# Minibinder design against a Muribaculaceae BACON domain-containing protein

The target is a BACON domain-containing protein from Muribaculaceae.

Target sequence: MKRKLSHIIFAAAALLAAVSCSKEEAPVIPLHLTVSTYEVSFDAAGGNQQIDYCYSGDWTEAAEECDWLDTKLFISQEDGSMKTLSITAEENTTGKAREAEIILSVMREGDQPGSIIERLDRVVTVRQAGE

Starting binder: MNERLLELIRRYLESGDEEDALAAYEEVRRAAGDSYQDLMDYLMAYRQKVAPDFDKARFSALARFFERVYLENQ

Predicted starting complex, target first:
Amino acid sequence: MKRKLSHIIFAAAALLAAVSCSKEEAPVIPLHLTVSTYEVSFDAAGGNQQIDYCYSGDWTEAAEECDWLDTKLFISQEDGSMKTLSITAEENTTGKAREAEIILSVMREGDQPGSIIERLDRVVTVRQAGE
Amino acid sequence: MNERLLELIRRYLESGDEEDALAAYEEVRRAAGDSYQDLMDYLMAYRQKVAPDFDKARFSALARFFERVYLENQ
Repeated sequence: MKRKLSHIIFAAAALLAAVSCSKEEAPVIPLHLTVSTYEVSFDAAGGNQQIDYCYSGDWTEAAEECDWLDTKLFISQEDGSMKTLSITAEENTTGKAREAEIILSVMREGDQPGSIIERLDRVVTVRQAGE
Repeated sequence: MNERLLELIRRYLESGDEEDALAAYEEVRRAAGDSYQDLMDYLMAYRQKVAPDFDKARFSALARFFERVYLENQ
């Protein structure tokens, strides 16, 4: 009884284990970067606005081309794939409308730490009224 | 403006029903094709159209549903 049941159980267990192991492929999300809007406007008073973005890859960065914008990327969120880009504009005391660009980027790292093998850039245009 | 997609997104944002999310995914695939970047660009263009104060968490869940279904179809 035990020797026959042991052989039958062993063969059945081996078959089930073999079937279970066949499903270990993992598809990969391609590098992507999407922003919920590519144009942001502020009144002359300035303030804060938040827009959403989604990405894949190993890290992101934002760079502003002027001294009257501040940006923050909020990357960690528990519940979804959307992240927040926070944009703060200073008051515009120049009396003239002004415009600047925020360059949002995502990168995929290569085999060596810090090496970049793929990159995407997206431009967010920020306009601010003069009065 | 894709009015069918807008209606499906709004229904999902209210219901949380994954049948509405799947319908939205299929409508985006029909309109934008099979590229993940194109799918997400098309969907995310509607983020501001469904009102900024709408539940961000549920729109984010819709985006994650798109990722999940995309991966399952590869």

All structures and binding effects described here are predicted by computer, not measured in a laboratory.

## Trial 1: A51G + K56R

The binder's A51 lies in a loop and has no stable target contact. K56, in helix 4, forms a salt bridge with target D52, packs against M82 and hydrogen-bonds to T84. The variant ranks better than the start and becomes the incumbent. R56 keeps all three contacts, G51 makes none, and binder S60 gains a backbone hydrogen bond with target S81. Arginine's broad charged group may suit D52, though neither replacement is tested alone.

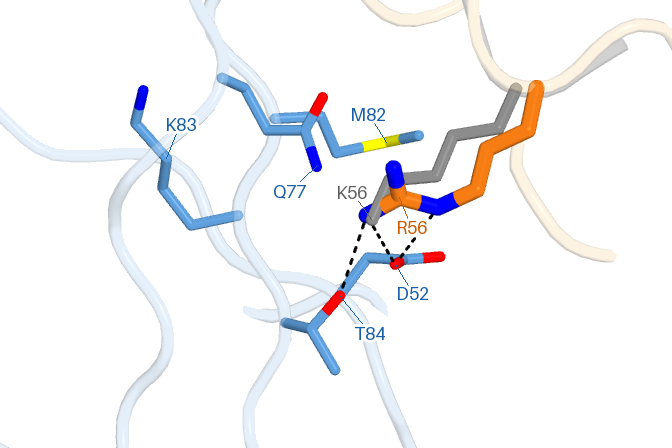
K56R near target D52, M82 and T84, with the old side chain in gray, the new one in orange and target residues in blue. The close-ups each come from a single predicted structure, whose polar contacts are dashed; a bond that most other predictions lack is treated as absent in the text.

## Trial 2: D41S + M44H

Both positions are in helix 3. D41 hydrogen-bonds to target T34, and M44 lies across T34, S36, D52, Y53, C54 and M82. Predicted affinity falls sharply, so the incumbent stays. The variant has no reliable pose. Histidine may fit poorly where flexible methionine spans so much surface, and serine may be too short to reach T34.

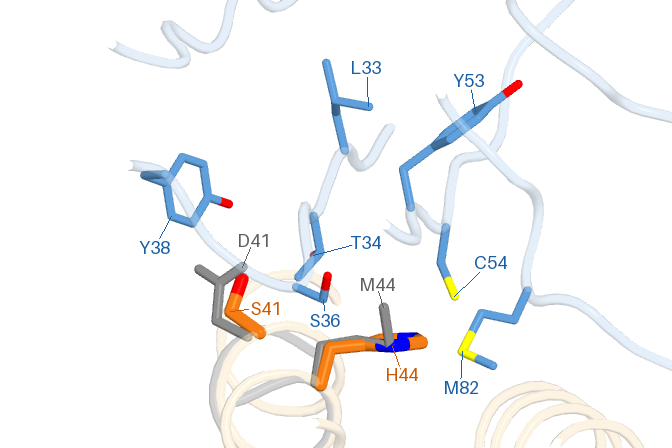
D41S + M44H overlaid on the incumbent's pose, near target T34, S36, Y53 and C54.

## Trial 3: D41G + A61Q + E67V

D41 hydrogen-bonds to target T34. In helix 4, A61 grazes target G80, while E67 rests on I29 and hydrogen-bonds to S81. The variant ranks far worse and is discarded. Its placement on the target is uncertain. Removing two hydrogen-bonding side chains could be responsible, as could putting flexible glycine in a helix.

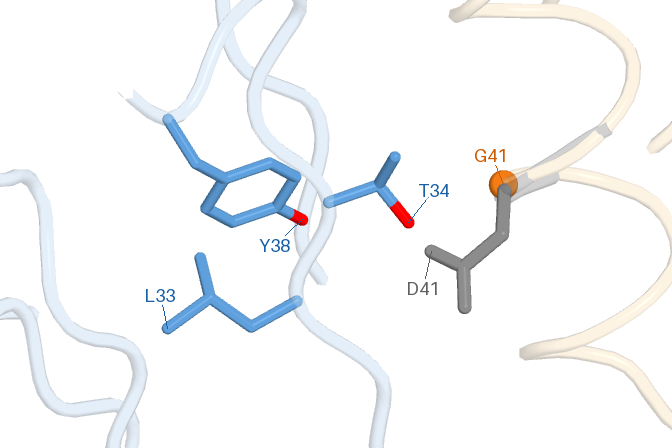
D41G overlaid on the incumbent's pose, near target L33, T34 and Y38.

## Trial 4: A63L

A63, in helix 4, only brushes target C54 and S81. The variant is predicted to bind more tightly and becomes the incumbent. L63 packs against target C54 and M82, probably filling hydrophobic space that alanine leaves empty. Elsewhere, binder D41 gains bonds to target Y38 and R122, and Q48 to S36, while a few contacts lapse, including binder R56's hydrogen bond to T84.

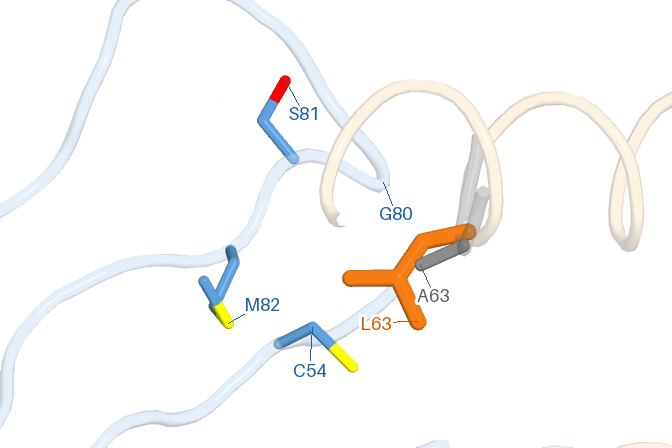
A63L near target C54, S81 and M82.

## Trial 5: A24V + Y36L

A24, in helix 2, makes no lasting target contact. Y36, in helix 3, covers target loop residues I29, P30 and H32. The ranking is essentially unchanged, and the incumbent stays. V24 makes no stable contact either, and L36 keeps P30 and H32 but loses I29. An aromatic ring appears unnecessary here.

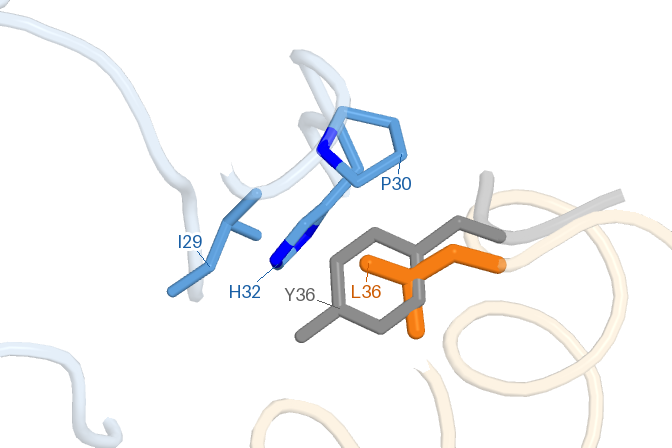
Y36L near target I29, P30 and H32.

## Trial 6: R47V + Q48D

In helix 3, R47 forms a salt bridge with target D52 and packs against it, S36 and M82. Q48 touches and hydrogen-bonds to target S36. The modelled interface deteriorates, and neither replacement is kept. V47 still touches S36 and D52 but cannot pair with the charge, while D48 rests on target T37. The lost polar bonds are the likely cost.

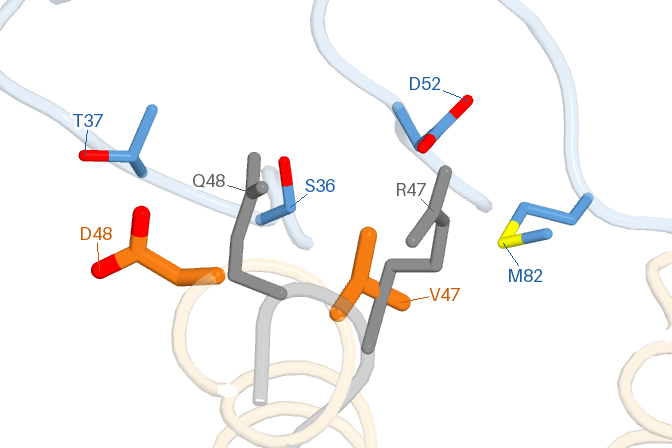
R47V + Q48D near target S36, T37 and D52, with the incumbent overlaid on the variant's pose.

## Trial 7: A32D + Q48V + R56G

Loop residue A32 has no stable target contact. Q48 hydrogen-bonds to target S36, and R56 pairs with D52 and lies against M82. The variant comes out far behind in the prediction and is dropped. D32 and G56 make no lasting contact, and V48 merely skims S36. As in trial 6, losing a salt bridge to D52 together with the S36 hydrogen bond is a plausible cause.

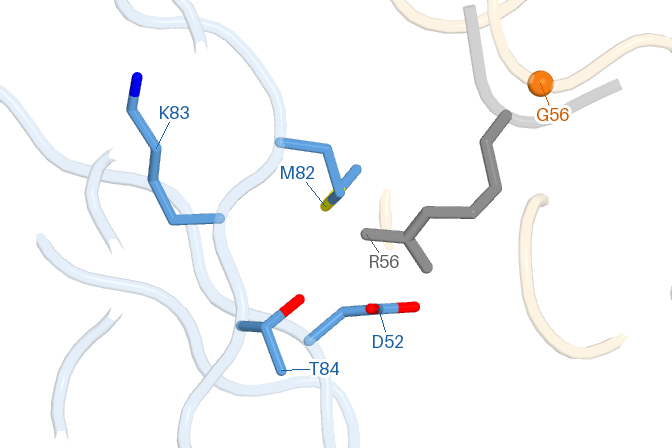
R56G near target D52, M82 and T84.

## Trial 8: Y36S + Y70W + Q74P

Y36 covers target I29, P30 and H32. Y70, in helix 4, packs against I29 and P30, and the terminal Q74 grazes P27. This variant is predicted to bind more weakly, leaving the incumbent in place. The binder's new S36 touches only I29, W70 keeps tyrosine's partners, and P74 has no steady partner. Serine may be too small to cover P30 and H32, which leucine manages in trial 5.

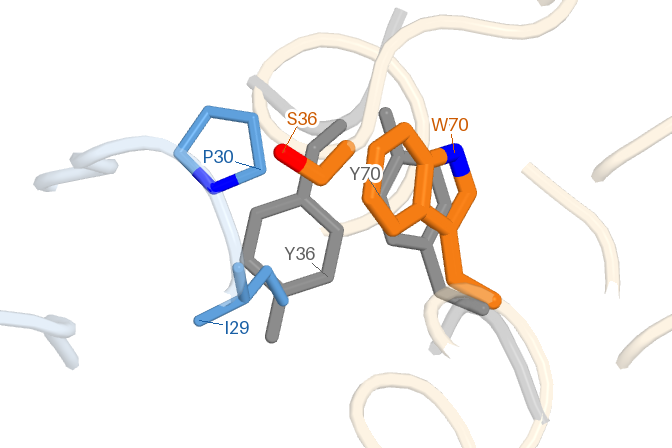
Y36S + Y70W near target I29 and P30, with the incumbent overlaid on the variant's pose.

## Trial 9: R56K + L63M

R56 pairs with target D52 and touches M82, and L63 packs against C54 and M82. Predicted affinity falls steeply, and both replacements are rejected. K56 and M63 keep these contacts, and K56 adds a hydrogen bond to target T84. Binder D41, M44 and R47 each lose a contact, but the contacts do not readily explain so large a drop.

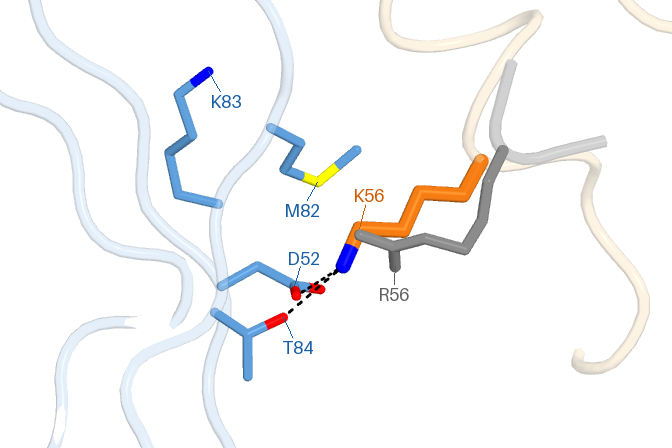
R56K near target D52, M82 and T84, with the incumbent overlaid on the variant's pose.

## Trial 10: M44N + Q48N + S60V

M44 spans target T34, S36 and D52 to C54, and Q48 hydrogen-bonds to S36. S60, in helix 4, touches target S81 and hydrogen-bonds to the M82 backbone. The variant ranks far worse and is not kept. No dependable pose emerges. As in trial 2, a polar residue in place of M44 is a suspect, though the other replacements may contribute.

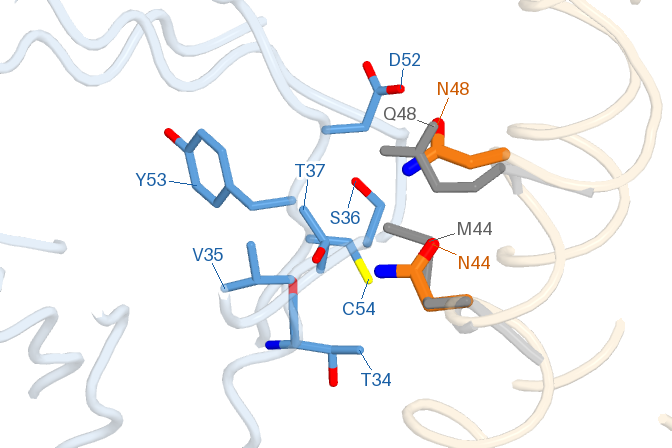
M44N + Q48N overlaid on the incumbent's pose, near target T34, S36, Y53 and C54.

## Trial 11: R64M + L71V

In helix 4, R64 forms a salt bridge with target E78 and rests on G80, while L71 packs against P27 and I29. The variant comes out behind in the prediction, so the incumbent holds. V71 keeps both partners, but M64 only brushes target S81, and binder Q48 loses its hold on S36. Removing a positive charge beside the acidic target loop may be the larger cost.

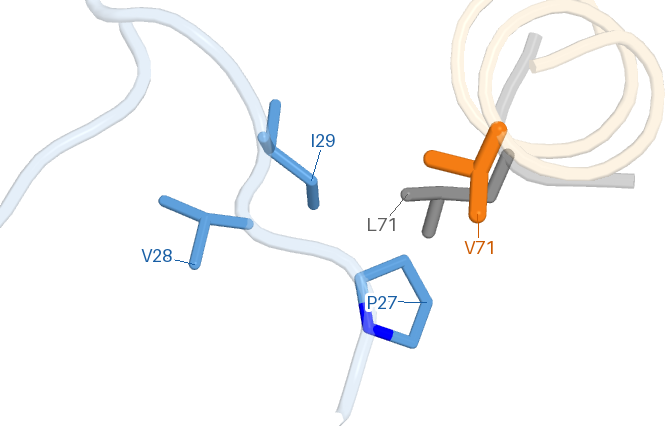
L71V near target P27, V28 and I29.

## Trial 12: Y36L + Q48N + A57E

Y36 covers target I29, P30 and H32, and Q48 hydrogen-bonds to S36. A57, in helix 4, has no stable target contact. The modelled interface improves, and this variant becomes the incumbent. L36 packs against P30 and H32, N48 hydrogen-bonds to the target S36 backbone, and E57 sits near the like-charged target E78.

Binder Q37, R56 and E67 gain hydrogen bonds to target R122, T84 and H32 respectively, while D41 loses its bonds to Y38 and R122. Since Y36L changes little in trial 5, N48 may be helping, but its effect is not isolated.

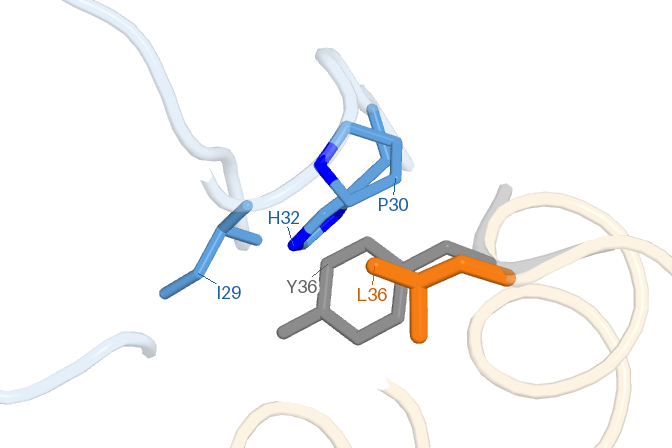
Y36L near target I29, P30 and H32.

## Trial 13: L36A + M40S + R56H

L36 packs against target P30 and H32, and M40, also in helix 3, against H32 and C54. R56 engages target D52, M82 and T84. The variant is predicted to bind far more weakly and is set aside. Its position on the target is unresolved. Smaller side chains probably leave H32 uncovered, and histidine, short and mostly uncharged, is likely a poor partner for D52.

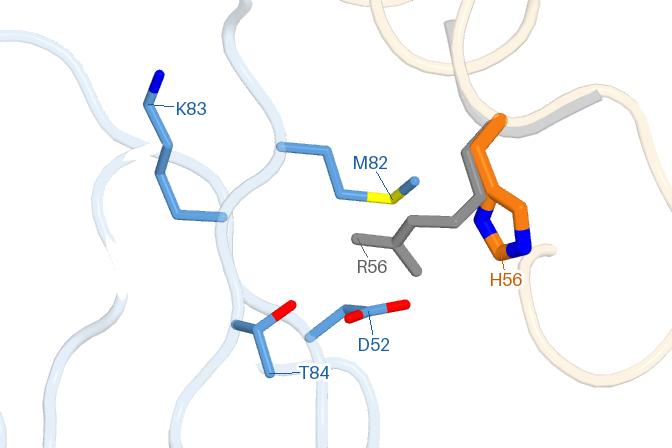
R56H overlaid on the incumbent's pose, near target D52, M82 and T84.

## Trial 14: E57S

E57 lies close to target E78, another negative charge. Predicted affinity holds level, and the incumbent keeps E57. S57 makes no stable contact. This suggests that any repulsion is minor, and that glutamate itself contributes little to the gain in trial 12.

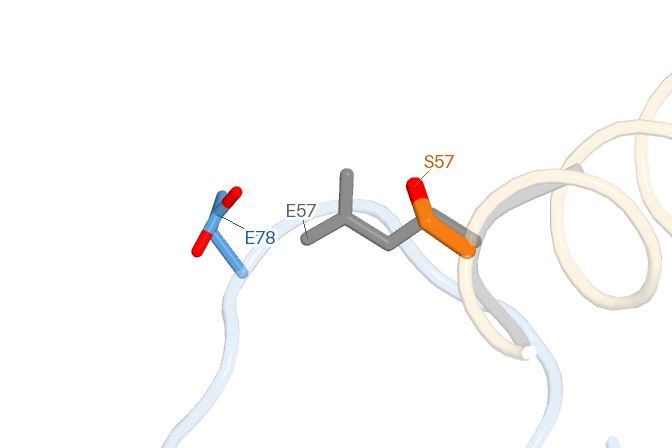
E57S near target E78.

## Trial 15: E57L + L71F

E57 neighbors target E78, and L71 packs against P27. The variant ranks worse and is not carried forward. L57 grazes E78, while F71 spreads over target P27, V28 and I29. The contacts do not account for the decline, and covering more of this loop is no guarantee of a better design.

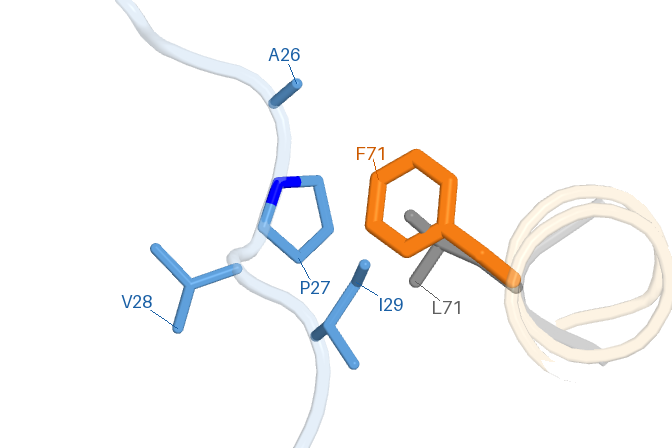
L71F near target P27, V28 and I29.

## Trial 16: R56I + S60E

R56 pairs with target D52, packs against M82 and hydrogen-bonds to T84. S60 lightly touches target G80, S81 and M82. Predicted affinity falls, and the incumbent remains. I56 and E60 both rest on M82, but the bonds to D52 and T84 disappear, as does binder N48's bond to S36. Hydrophobic packing seems unable to replace arginine's polar contacts.

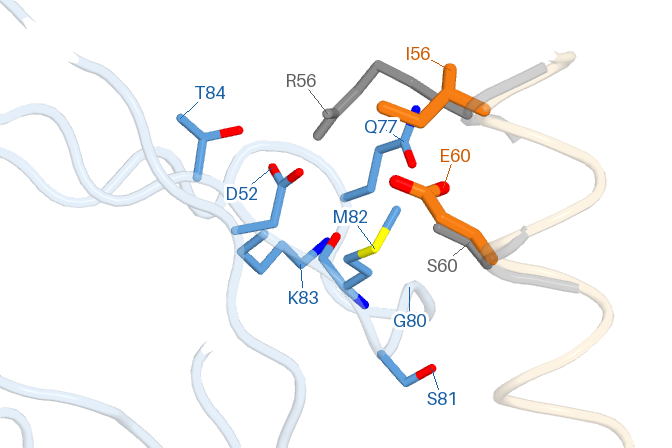
R56I + S60E near target D52, S81, M82 and T84.

## Trial 17: R47E + E57R

R47 forms a salt bridge with target D52, and E57 lies near E78. The modelled interface deteriorates severely, and the pair is discarded. No trustworthy pose is found. R57 could in principle complement E78, but E47 would face D52 with the same charge, making repulsion there the likelier cause.

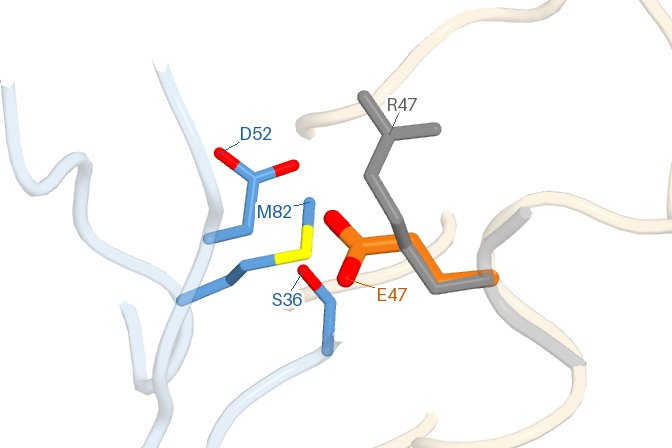
R47E overlaid on the incumbent's pose, near target S36, D52 and M82.

## Trial 18: R47K + L71A

R47 pairs with target D52, and L71 rests on P27. The variant comes out about even in the prediction, so the incumbent stands. K47 preserves the salt bridge and adds packing against target M82, while A71 still reaches P27. Binder N48 and R56 lose their hydrogen bonds without a net penalty. Position 47 seems to need a positive charge rather than arginine specifically.

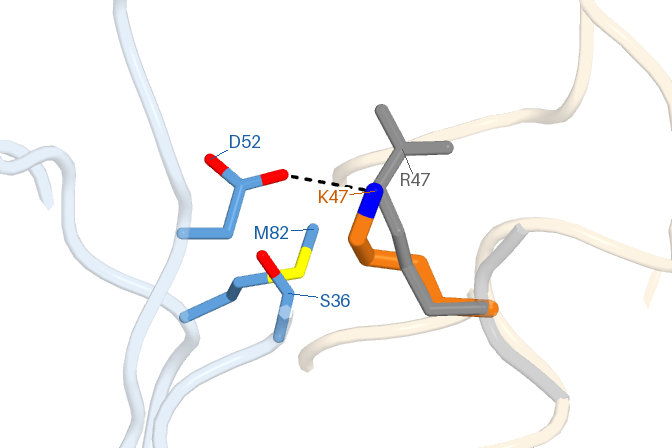
R47K near target S36, D52 and M82, with the incumbent overlaid on the variant's pose.

## The resulting design

The best design comes from trial 12 and carries Y36L + Q48N + A51G + K56R + A57E + A63L. It ranks far better than the start, and its interface is predicted with confidence.

Final binder: MNERLLELIRRYLESGDEEDALAAYEEVRRAAGDSLQDLMDYLMAYRNKVGPDFDRERFSALLRFFERVYLENQ

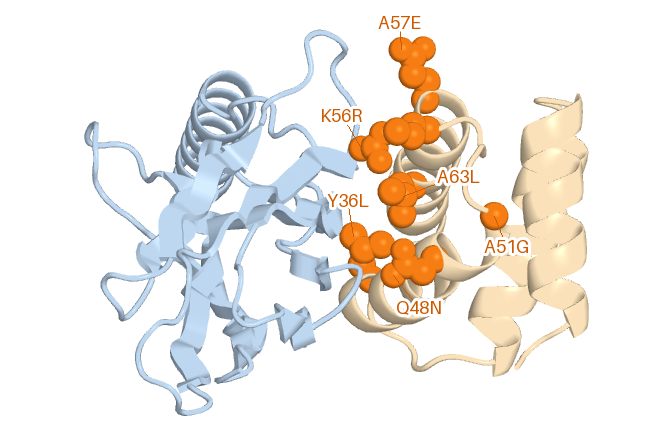
The final complex, with the target in pale blue, the binder in pale orange and side chains that differ from the start as orange spheres.

## What the target wants

The predictions favor hydrophobic packing from binder helices 3 and 4 over target H32, C54 and M82. M44 spans the target strands, supported by M40, F54, F59 and L63. Leucine in place of alanine at position 63 is the one gain isolated by a single replacement. At position 36, leucine or tyrosine covers target P30 and H32.

They also favor two positive charges beside target D52: arginine or lysine at binder position 47, and preferably arginine at 56. Around these, binder Q37 and D41 hydrogen-bond to target T34, and an amide at 48 reaches target S36. R64 appears worth keeping beside the target's acidic loop. Position 57 accepts glutamate or serine, and extra bulk at 71 shows no benefit.

The predictions argue against polar residues at binder position 44, very small ones at 36, 40 or 41, and loss or reversal of the positive charge at 47 or 56. These warnings are inferences, since each comes from variants with several replacements.